Client: The target is the Activator of Hsp90 ATPase homolog 1-like protein from Kytococcus sedentarius, possibly one domain of it: MVRMDAVQHADAVTRRVESLAAGHVVALSRVLPGRPRTVWPVLTEVLTERVRQLVAEQVEEPASWRGRWEEGRRTGWVAIDLGLDGGQTVLTVQHAVPDDEAWQELGPAGVGLRWDAVLRELGERLEADGGTAAAGQDEDFLAAVTELWVVAHVQAGAPAARAGAAADRAARGAGPA

The starting binder is a 79-residue minibinder: RAILDMLDESELTPNERFYVMLYEYAKEQLDELDNDPDPDNPEKKEARRRELRVGIPQLEKILERQAEELEERRRRRRR

Co-folded model of the target and the binder:
Amino acid sequence: MVRMDAVQHADAVTRRVESLAAGHVVALSRVLPGRPRTVWPVLTEVLTERVRQLVAEQVEEPASWRGRWEEGRRTGWVAIDLGLDGGQTVLTVQHAVPDDEAWQELGPAGVGLRWDAVLRELGERLEADGGTAAAGQDEDFLAAVTELWVVAHVQAGAPAARAGAAADRAARGAGPA
Amino acid sequence: RAILDMLDESELTPNERFYVMLYEYAKEQLDELDNDPDPDNPEKKEARRRELRVGIPQLEKILERQAEELEERRRRRRR
């Protein structure tokens, strides 16, 4: 079985942005090998190691995680869901943020790039050889997911120049946690 | 409140539960703003209140559609 490269991990994710008057929803989804019961403990490890901003509120193992994202004075809401599909897991992340200065500056890539890193590491850990996910993101991966967030942002109605500038700013801030 | 009574969380899909969560969050945030007598920035407080007053009805329409879809699922189960 051939290991996926960084661009394949980026392309495995479907990205969506929905904007409401009260805020924006950033959504990511991908298929992962194994059943939810197999995926859940690996997901929990990655979240604990990589995303200290998460505060759990309702957890229904192995299917559902609900909680908050706390970063400074900015609060967001996160839902993570694992569904069984043909012996595999469909994992969905939905992350709601306010329409604030950080959104205007960074767009969906502001939180989206962090989730891309989480989902890549999760996918790498679940590959057949059980390899440990590399820390952070490499240049090819970051370039790929940055462009994919530009596309999702434009599809949600943003002017292309603004979407590009926002994603570039988010990518410059992306780095080792 | 009437919309939430129509939506039994045990019968909701994950996506439906997410929007219920957002609605409850929006309502709580508006209540917190209304109970903040000495805000750091009154203009930002009022701007956020206006956003919530538009956003909460948007979420209510989403939840109303979810209630109709839930009732349709219930009817299919009953024959």
């Amino acid at each position: 079985m051939v290991r996926m490269d960084a661009v394949q991990h980026a392309d495995a994710v479907t990205r969506r942005v929905e904007s409401l008057a009260a805020g924006h929803v950033v959504a990511l989804s991908r298929v992962l090998p194994g059943r939810p019961r197999t995926v859940w403990p690996v997901l929990t490890e990655v979240l604990t190691e990589r995303v200290r901003q998460l505060v759990a509120e309702q957890v229904e193992e192995p299917a559902s995680w609900r909680g908050r994202w706390e970063e400074g004075r900015r609060t967001g809401w996160v839902a993570i869901d694992l569904g069984l599909d043909g012996g595999q897991t469909v994992l969905t992340v939905q992350h709601a943020v306010p329409d604030d200065e950080a959104w205007q500056e960074l767009g969906p890539a502001g939180v989206g790039l962090r989730w891309d890193a989480v989902l890549r590491e999760l996918g790498e850990r679940l590959e057949a050889d059980g390899g440990t996910a590399a820390a952070g993101q490499d240049e090819d991966f970051l370039a790929a997911v940055t462009e994919l967030w530009v596309v999702a942002h434009v599809q949600a109605g943003a002017p292309a120049a603004r979407a590009g500038a926002a994603a570039d700013r988010a990518a410059r801030g992306a780095g080792p946690a | 409140r009437a919309i939430l009574d129509m939506l039994d969380e045990s019968e909701l899909t994950p996506n439906e539960r997410f929007y219920v969560m957002l609605y409850e969050y929006a309502k709580e945030q508006l209540d917190e703003l209304d109970n903040d007598p000495d805000p750091d920035n009154p203009e930002k407080k009022e701007a956020r209140r206006r956003e919530l007053r538009v956003g909460i009805p948007q979420l209510e329409k989403i939840l109303e559609r979810q209630a109709e879809e839930l009732e349709e699922r219930r009817r299919r189960r009953r024959r």

Where does it sit?

Consultant: Mostly on the target's strands and neighbouring loops. The binder's second helix lies across target Val25, Arg66, Trp77, Ala79 and Gln94, while its third runs past target Ala21, Ala22, Asp99 and Glu101. Every structure and binding outcome here is computed, not measured.

Client: What does M21E do in the first round?

Consultant: The modelled interaction gets stronger. Binder Met21, in the second helix, rests against target Arg66 and Trp77. Glutamate keeps both contacts and adds a salt bridge to Arg66, which probably explains the gain, although nearby contacts also shift, with binder Phe18 now reaching Trp77. This becomes the parent sequence.

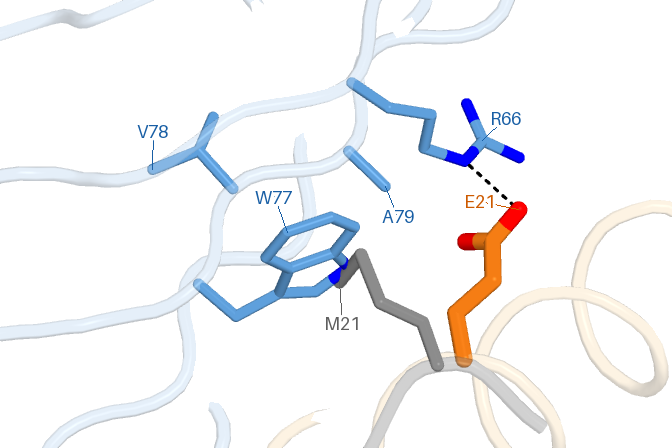
M21E beside target Arg66, Trp77, Val78 and Ala79, with the old side chain gray, the new one orange and target residues blue. Throughout, dashed lines are the polar contacts of just the one model drawn; the text follows the consensus of the predictions, so the two can differ.

Client: What about V54I, in the third helix?

Consultant: Predicted binding is unchanged. Valine and isoleucine both lean on target Ala21, and the extra carbon finds no new partner. The parent sequence keeps Val54.

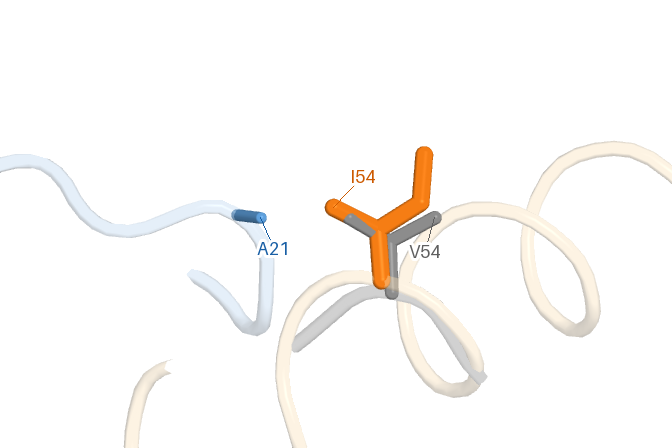
V54I next to target Ala21.

Client: And R17V/R48Y/Q58E together?

Consultant: The predicted effect is neutral, so none is kept. Valine at binder position 17 gives up arginine's salt bridge to target Glu60, but also removes a positive charge near target Arg66. Tyr48 stays against target Pro98 while losing arginine's hydrogen bond to the target Ala22 backbone. Binder Glu58, like the glutamine it replaces, touches target Leu20 and hydrogen-bonds to the target Ala21 backbone. Gains and losses may cancel, but this round cannot separate them.

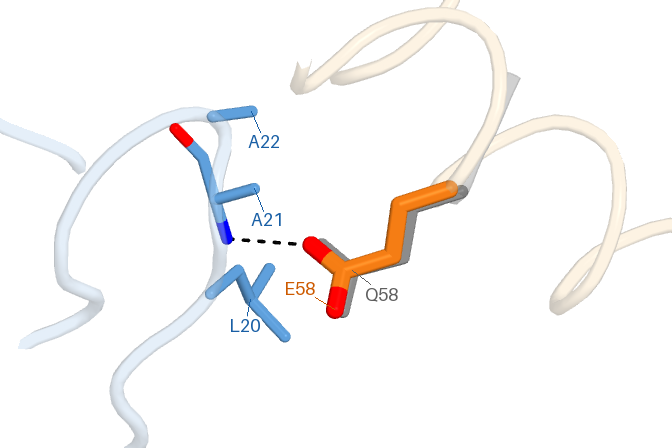
Q58E with target Leu20, Ala21 and Ala22.

Client: How does R17Y fare on its own?

Consultant: It is a poorer predicted binder, and Arg17 stays. Tyrosine loses the salt bridge to target Glu60 and only grazes target Arg66. That loss may contribute, but valine also lacks the bridge in the previous, neutral combination, so either the accompanying edits compensate there or the bulky ring brings its own cost.

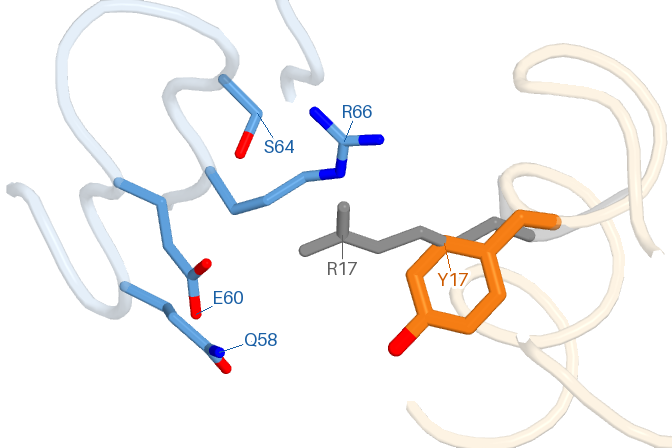
R17Y among target Gln58, Glu60, Ser64 and Arg66.

Client: What happens with E51Q?

Consultant: Predicted binding is improved. Binder Glu51, in the third helix, puts a negative charge beside target Asp99. Glutamine is similar in size but neutral, and its amide hydrogen-bonds to the Asp99 backbone. Trading a repulsion for a hydrogen bond is the likely benefit, and Gln51 joins the parent sequence.

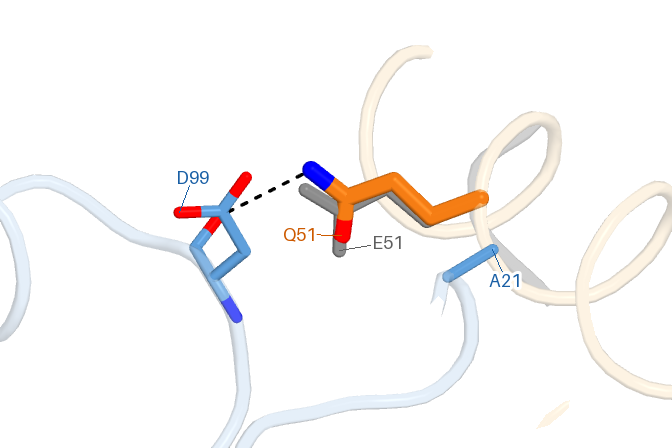
E51Q with target Ala21 and Asp99.

Client: And Q51A at that same position?

Consultant: The design is far less likely to bind, by the model. Alanine cannot reach the target Asp99 backbone and makes only faint contact with target Ala21 and Ala22. In this setting, being uncharged seems insufficient, and glutamine's reach and hydrogen bond appear to count. Gln51 remains.

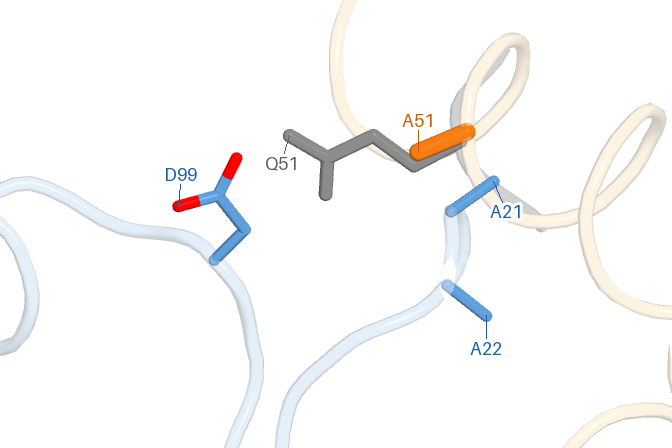
Q51A near target Ala21, Ala22 and Asp99.

Client: What does D40T do in the binder's loop?

Consultant: It leaves predicted binding about the same. Binder Asp40 forms a salt bridge with target Arg73, whereas threonine simply lies against it. This ion pair apparently adds little, as is common where water competes for the charges. The edit is not carried forward.

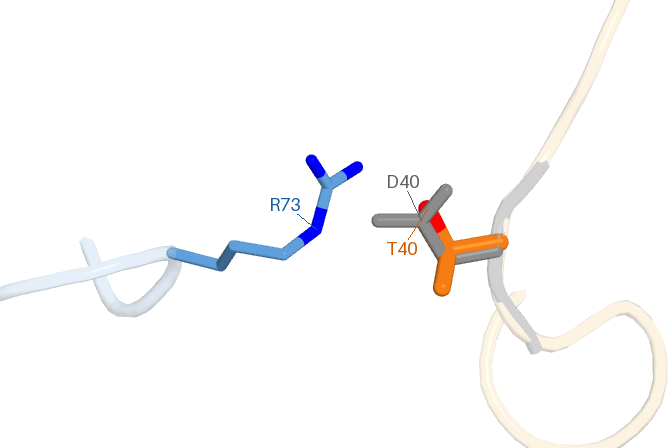
D40T beside target Arg73.

Client: How about Q58F?

Consultant: The modelled interaction gets much weaker. Binder Gln58 touches target Leu20 and hydrogen-bonds to the target Ala21 backbone. Phenylalanine cannot make that bond and may be too bulky, but the variant has no reliably predicted placement, so its contacts cannot confirm either idea. The parent sequence keeps glutamine.

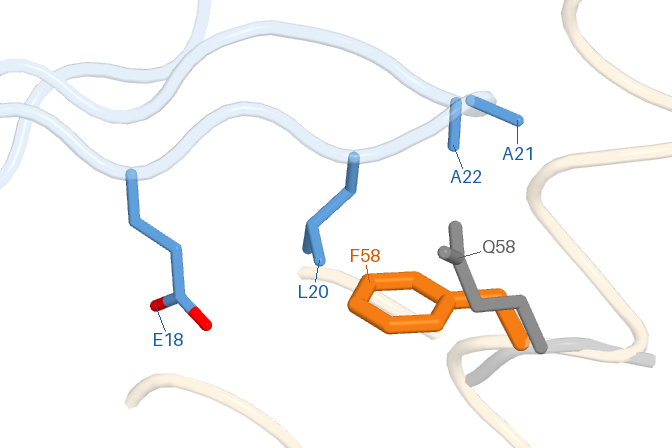
Q58F laid onto the earlier design's pose, with target Glu18, Leu20, Ala21 and Ala22.

Client: What comes of L22Y/E24L/Y25F, all in the second helix?

Consultant: The predicted effect is positive, and all three enter the parent sequence. Binder Leu22 only skims target Leu20, Val25 and Ala96. The larger tyrosine settles against target Ala22, Val25 and Ala96, and hydrogen-bonds to the target Gly23 backbone. Binder Phe25 gives up tyrosine's hydrogen bonds to target Thr75 and Gly76, yet lies against both, along with Arg68 and Trp77. Binder position 24 has no lasting target contact either way. Better filling by Tyr22 is plausible, but no single edit can take the credit.

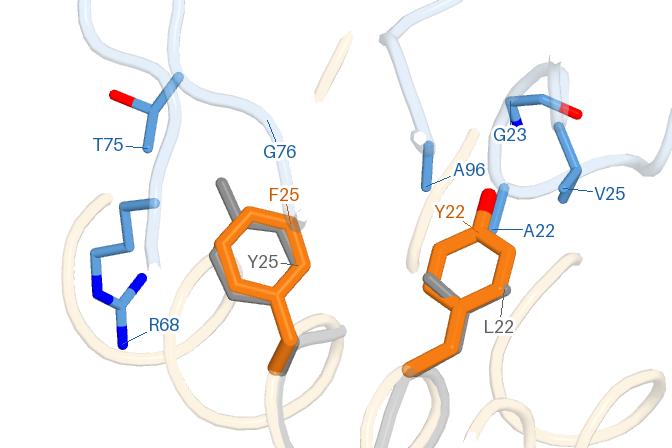
Y25F and L22Y with target Ala22, Gly23, Val25, Arg68, Thr75, Gly76 and Ala96.

Client: And E60A on the binder?

Consultant: Predicted binding holds level. Neither glutamate nor alanine at this third-helix position engages the target consistently, which fits the lack of effect. The parent sequence stays as it is.

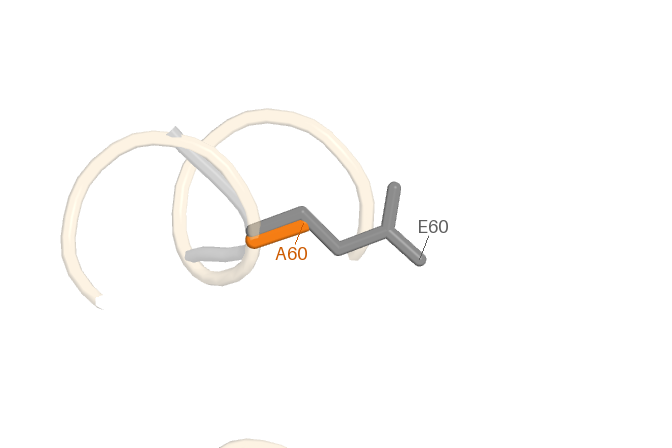
E60A, with no target residue close enough to be drawn.

Client: What about P14G?

Consultant: It is an equally good predicted binder, and is not adopted. Binder Pro14, early in the second helix, sits against target Asp81. Glycine merely brushes target Arg66, Asp81 and Gln94, so the proline ring's contact seems dispensable.

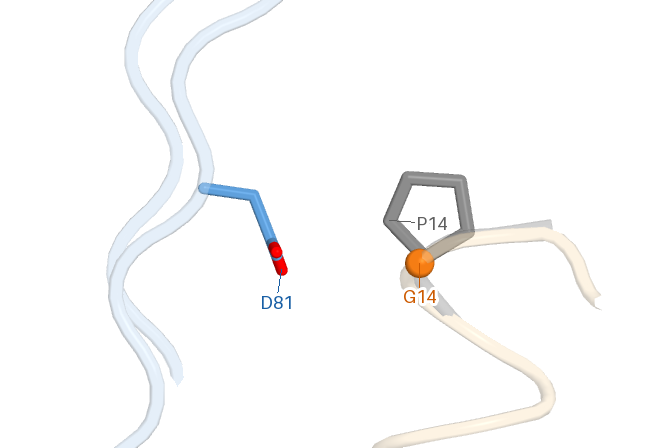
P14G beside target Asp81.

Client: And the combination P14G/N15P/Q51A?

Consultant: The design is about as likely to bind, by the model, and the parent sequence stands. The backbone of binder Gly14 hydrogen-bonds to target Arg66. Binder Asn15 has a hydrogen bond to target Gln94; proline makes one through its backbone instead, and nestles against target Asp81 and Thr92. Meanwhile, binder Arg17 loses its bridge to target Glu60, and Ala51 again lacks the bond to target Asp99.

Since Q51A alone is so costly in the predictions, the new contacts at binder positions 14 and 15 may compensate, though N15P is not isolated. The need for Gln51 appears to depend on the rest of the interface.

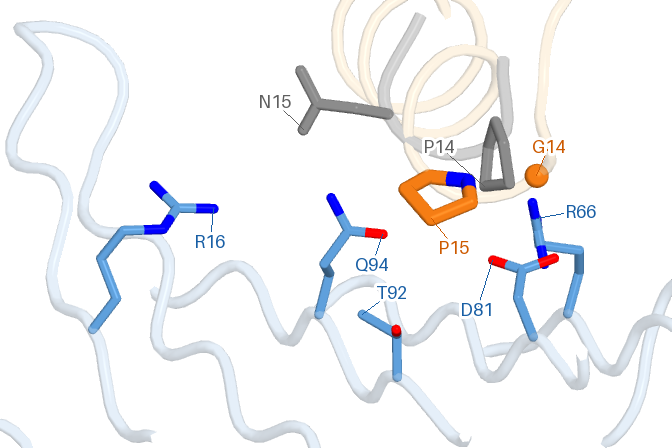
N15P and P14G with target Arg16, Arg66, Asp81, Thr92 and Gln94.

Client: How does V54I behave in the present parent sequence?

Consultant: Again, predicted binding is unchanged. Either side chain touches just target Ala21, so the added bulk seems to offer nothing here either. Valine stays.

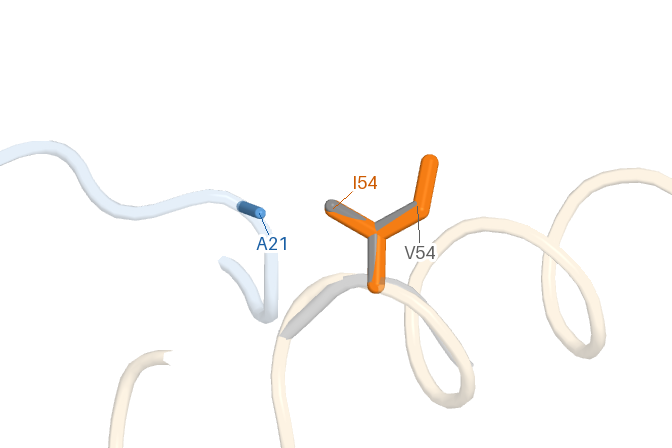
V54I against target Ala21.

Client: What does F18M do?

Consultant: Predicted binding is sharply reduced. Binder Phe18, in the second helix, spans target Val25, Trp77, Ala79 and Gln94. Methionine retains only Gln94, and binder Pro14 and Arg17 lose contacts too. New ones, including a salt bridge from binder Glu32 to target Arg68, do not make up the difference. A broad, rigid ring probably covers this largely nonpolar patch as a flexible chain cannot, so Phe18 is kept.

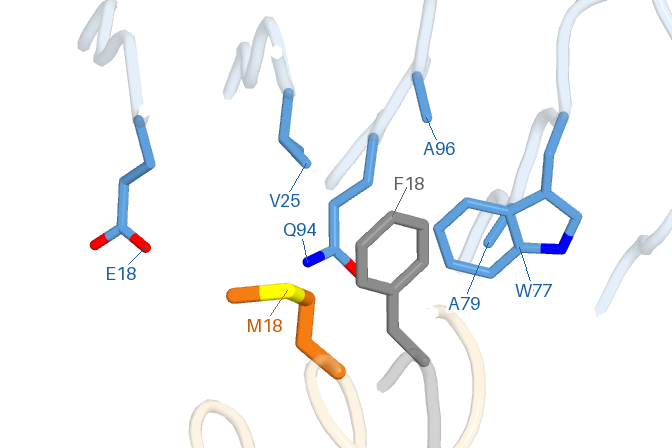
F18M among target Glu18, Val25, Trp77, Ala79, Gln94 and Ala96.

Client: And A26N?

Consultant: The modelled interaction is about as strong as before. Binder Ala26, in the second helix, has no persistent target contact, and asparagine only just reaches target Ala22. Binder Leu52 gains a contact with that alanine while binder Tyr22 loses one, perhaps an even trade. The edit is left out.

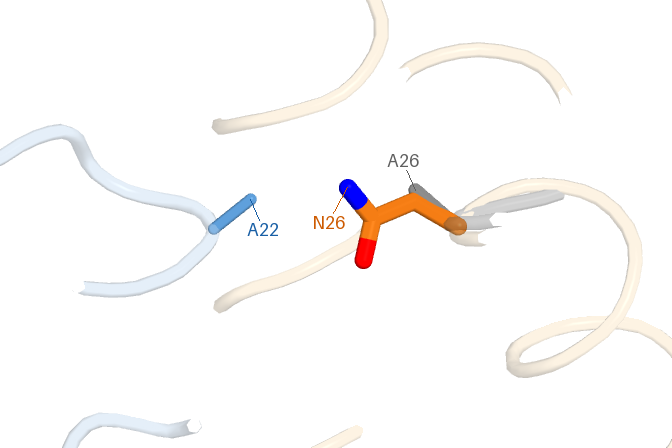
A26N near target Ala22.

Client: Which design comes out best overall?

Consultant: The one carrying M21E/L22Y/E24L/Y25F/E51Q. It is a far better predicted binder than the start, and its interface is modelled with confidence. Its sequence is: RAILDMLDESELTPNERFYVEYYLFAKEQLDELDNDPDPDNPEKKEARRRQLRVGIPQLEKILERQAEELEERRRRRRR

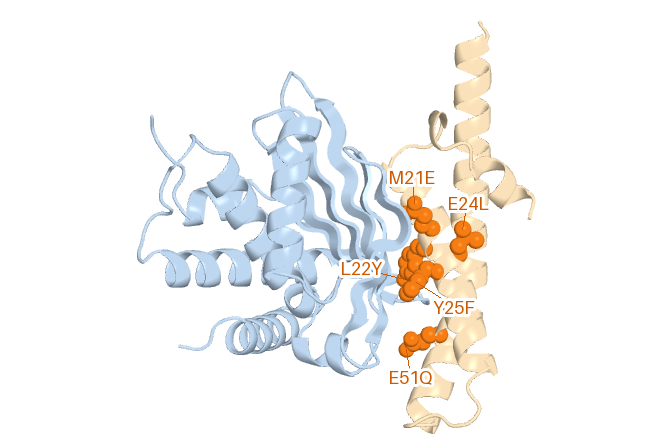
The whole final complex, with the target pale blue, the binder pale orange and side chains that differ from the start as orange spheres.

Client: So what does this target want from a binder?

Consultant: The predictions favor an aromatic centre with well-matched polar groups around it. On the second helix, that means phenylalanine at 18 over target Val25, Trp77 and Ala79, and glutamate at 21 paired with target Arg66. Tyr22 and Phe25 extend the aromatic surface, though their support comes only as a group with Leu24. Arginine at 17, reaching target Glu60, is preferred to tyrosine.

On the third helix, they favor neutral glutamine at 51 for the target Asp99 backbone, and a polar side chain such as glutamine at 58 for the target Ala21 backbone. Binder positions 14, 26, 40, 54 and 60 tolerate the substitutions tried, with no predicted gain. What the model discourages is replacing the ring at 18 with methionine, putting bulky rings at 17 or 58, placing a negative charge beside target Asp99, or trimming Gln51 to alanine without compensating contacts elsewhere.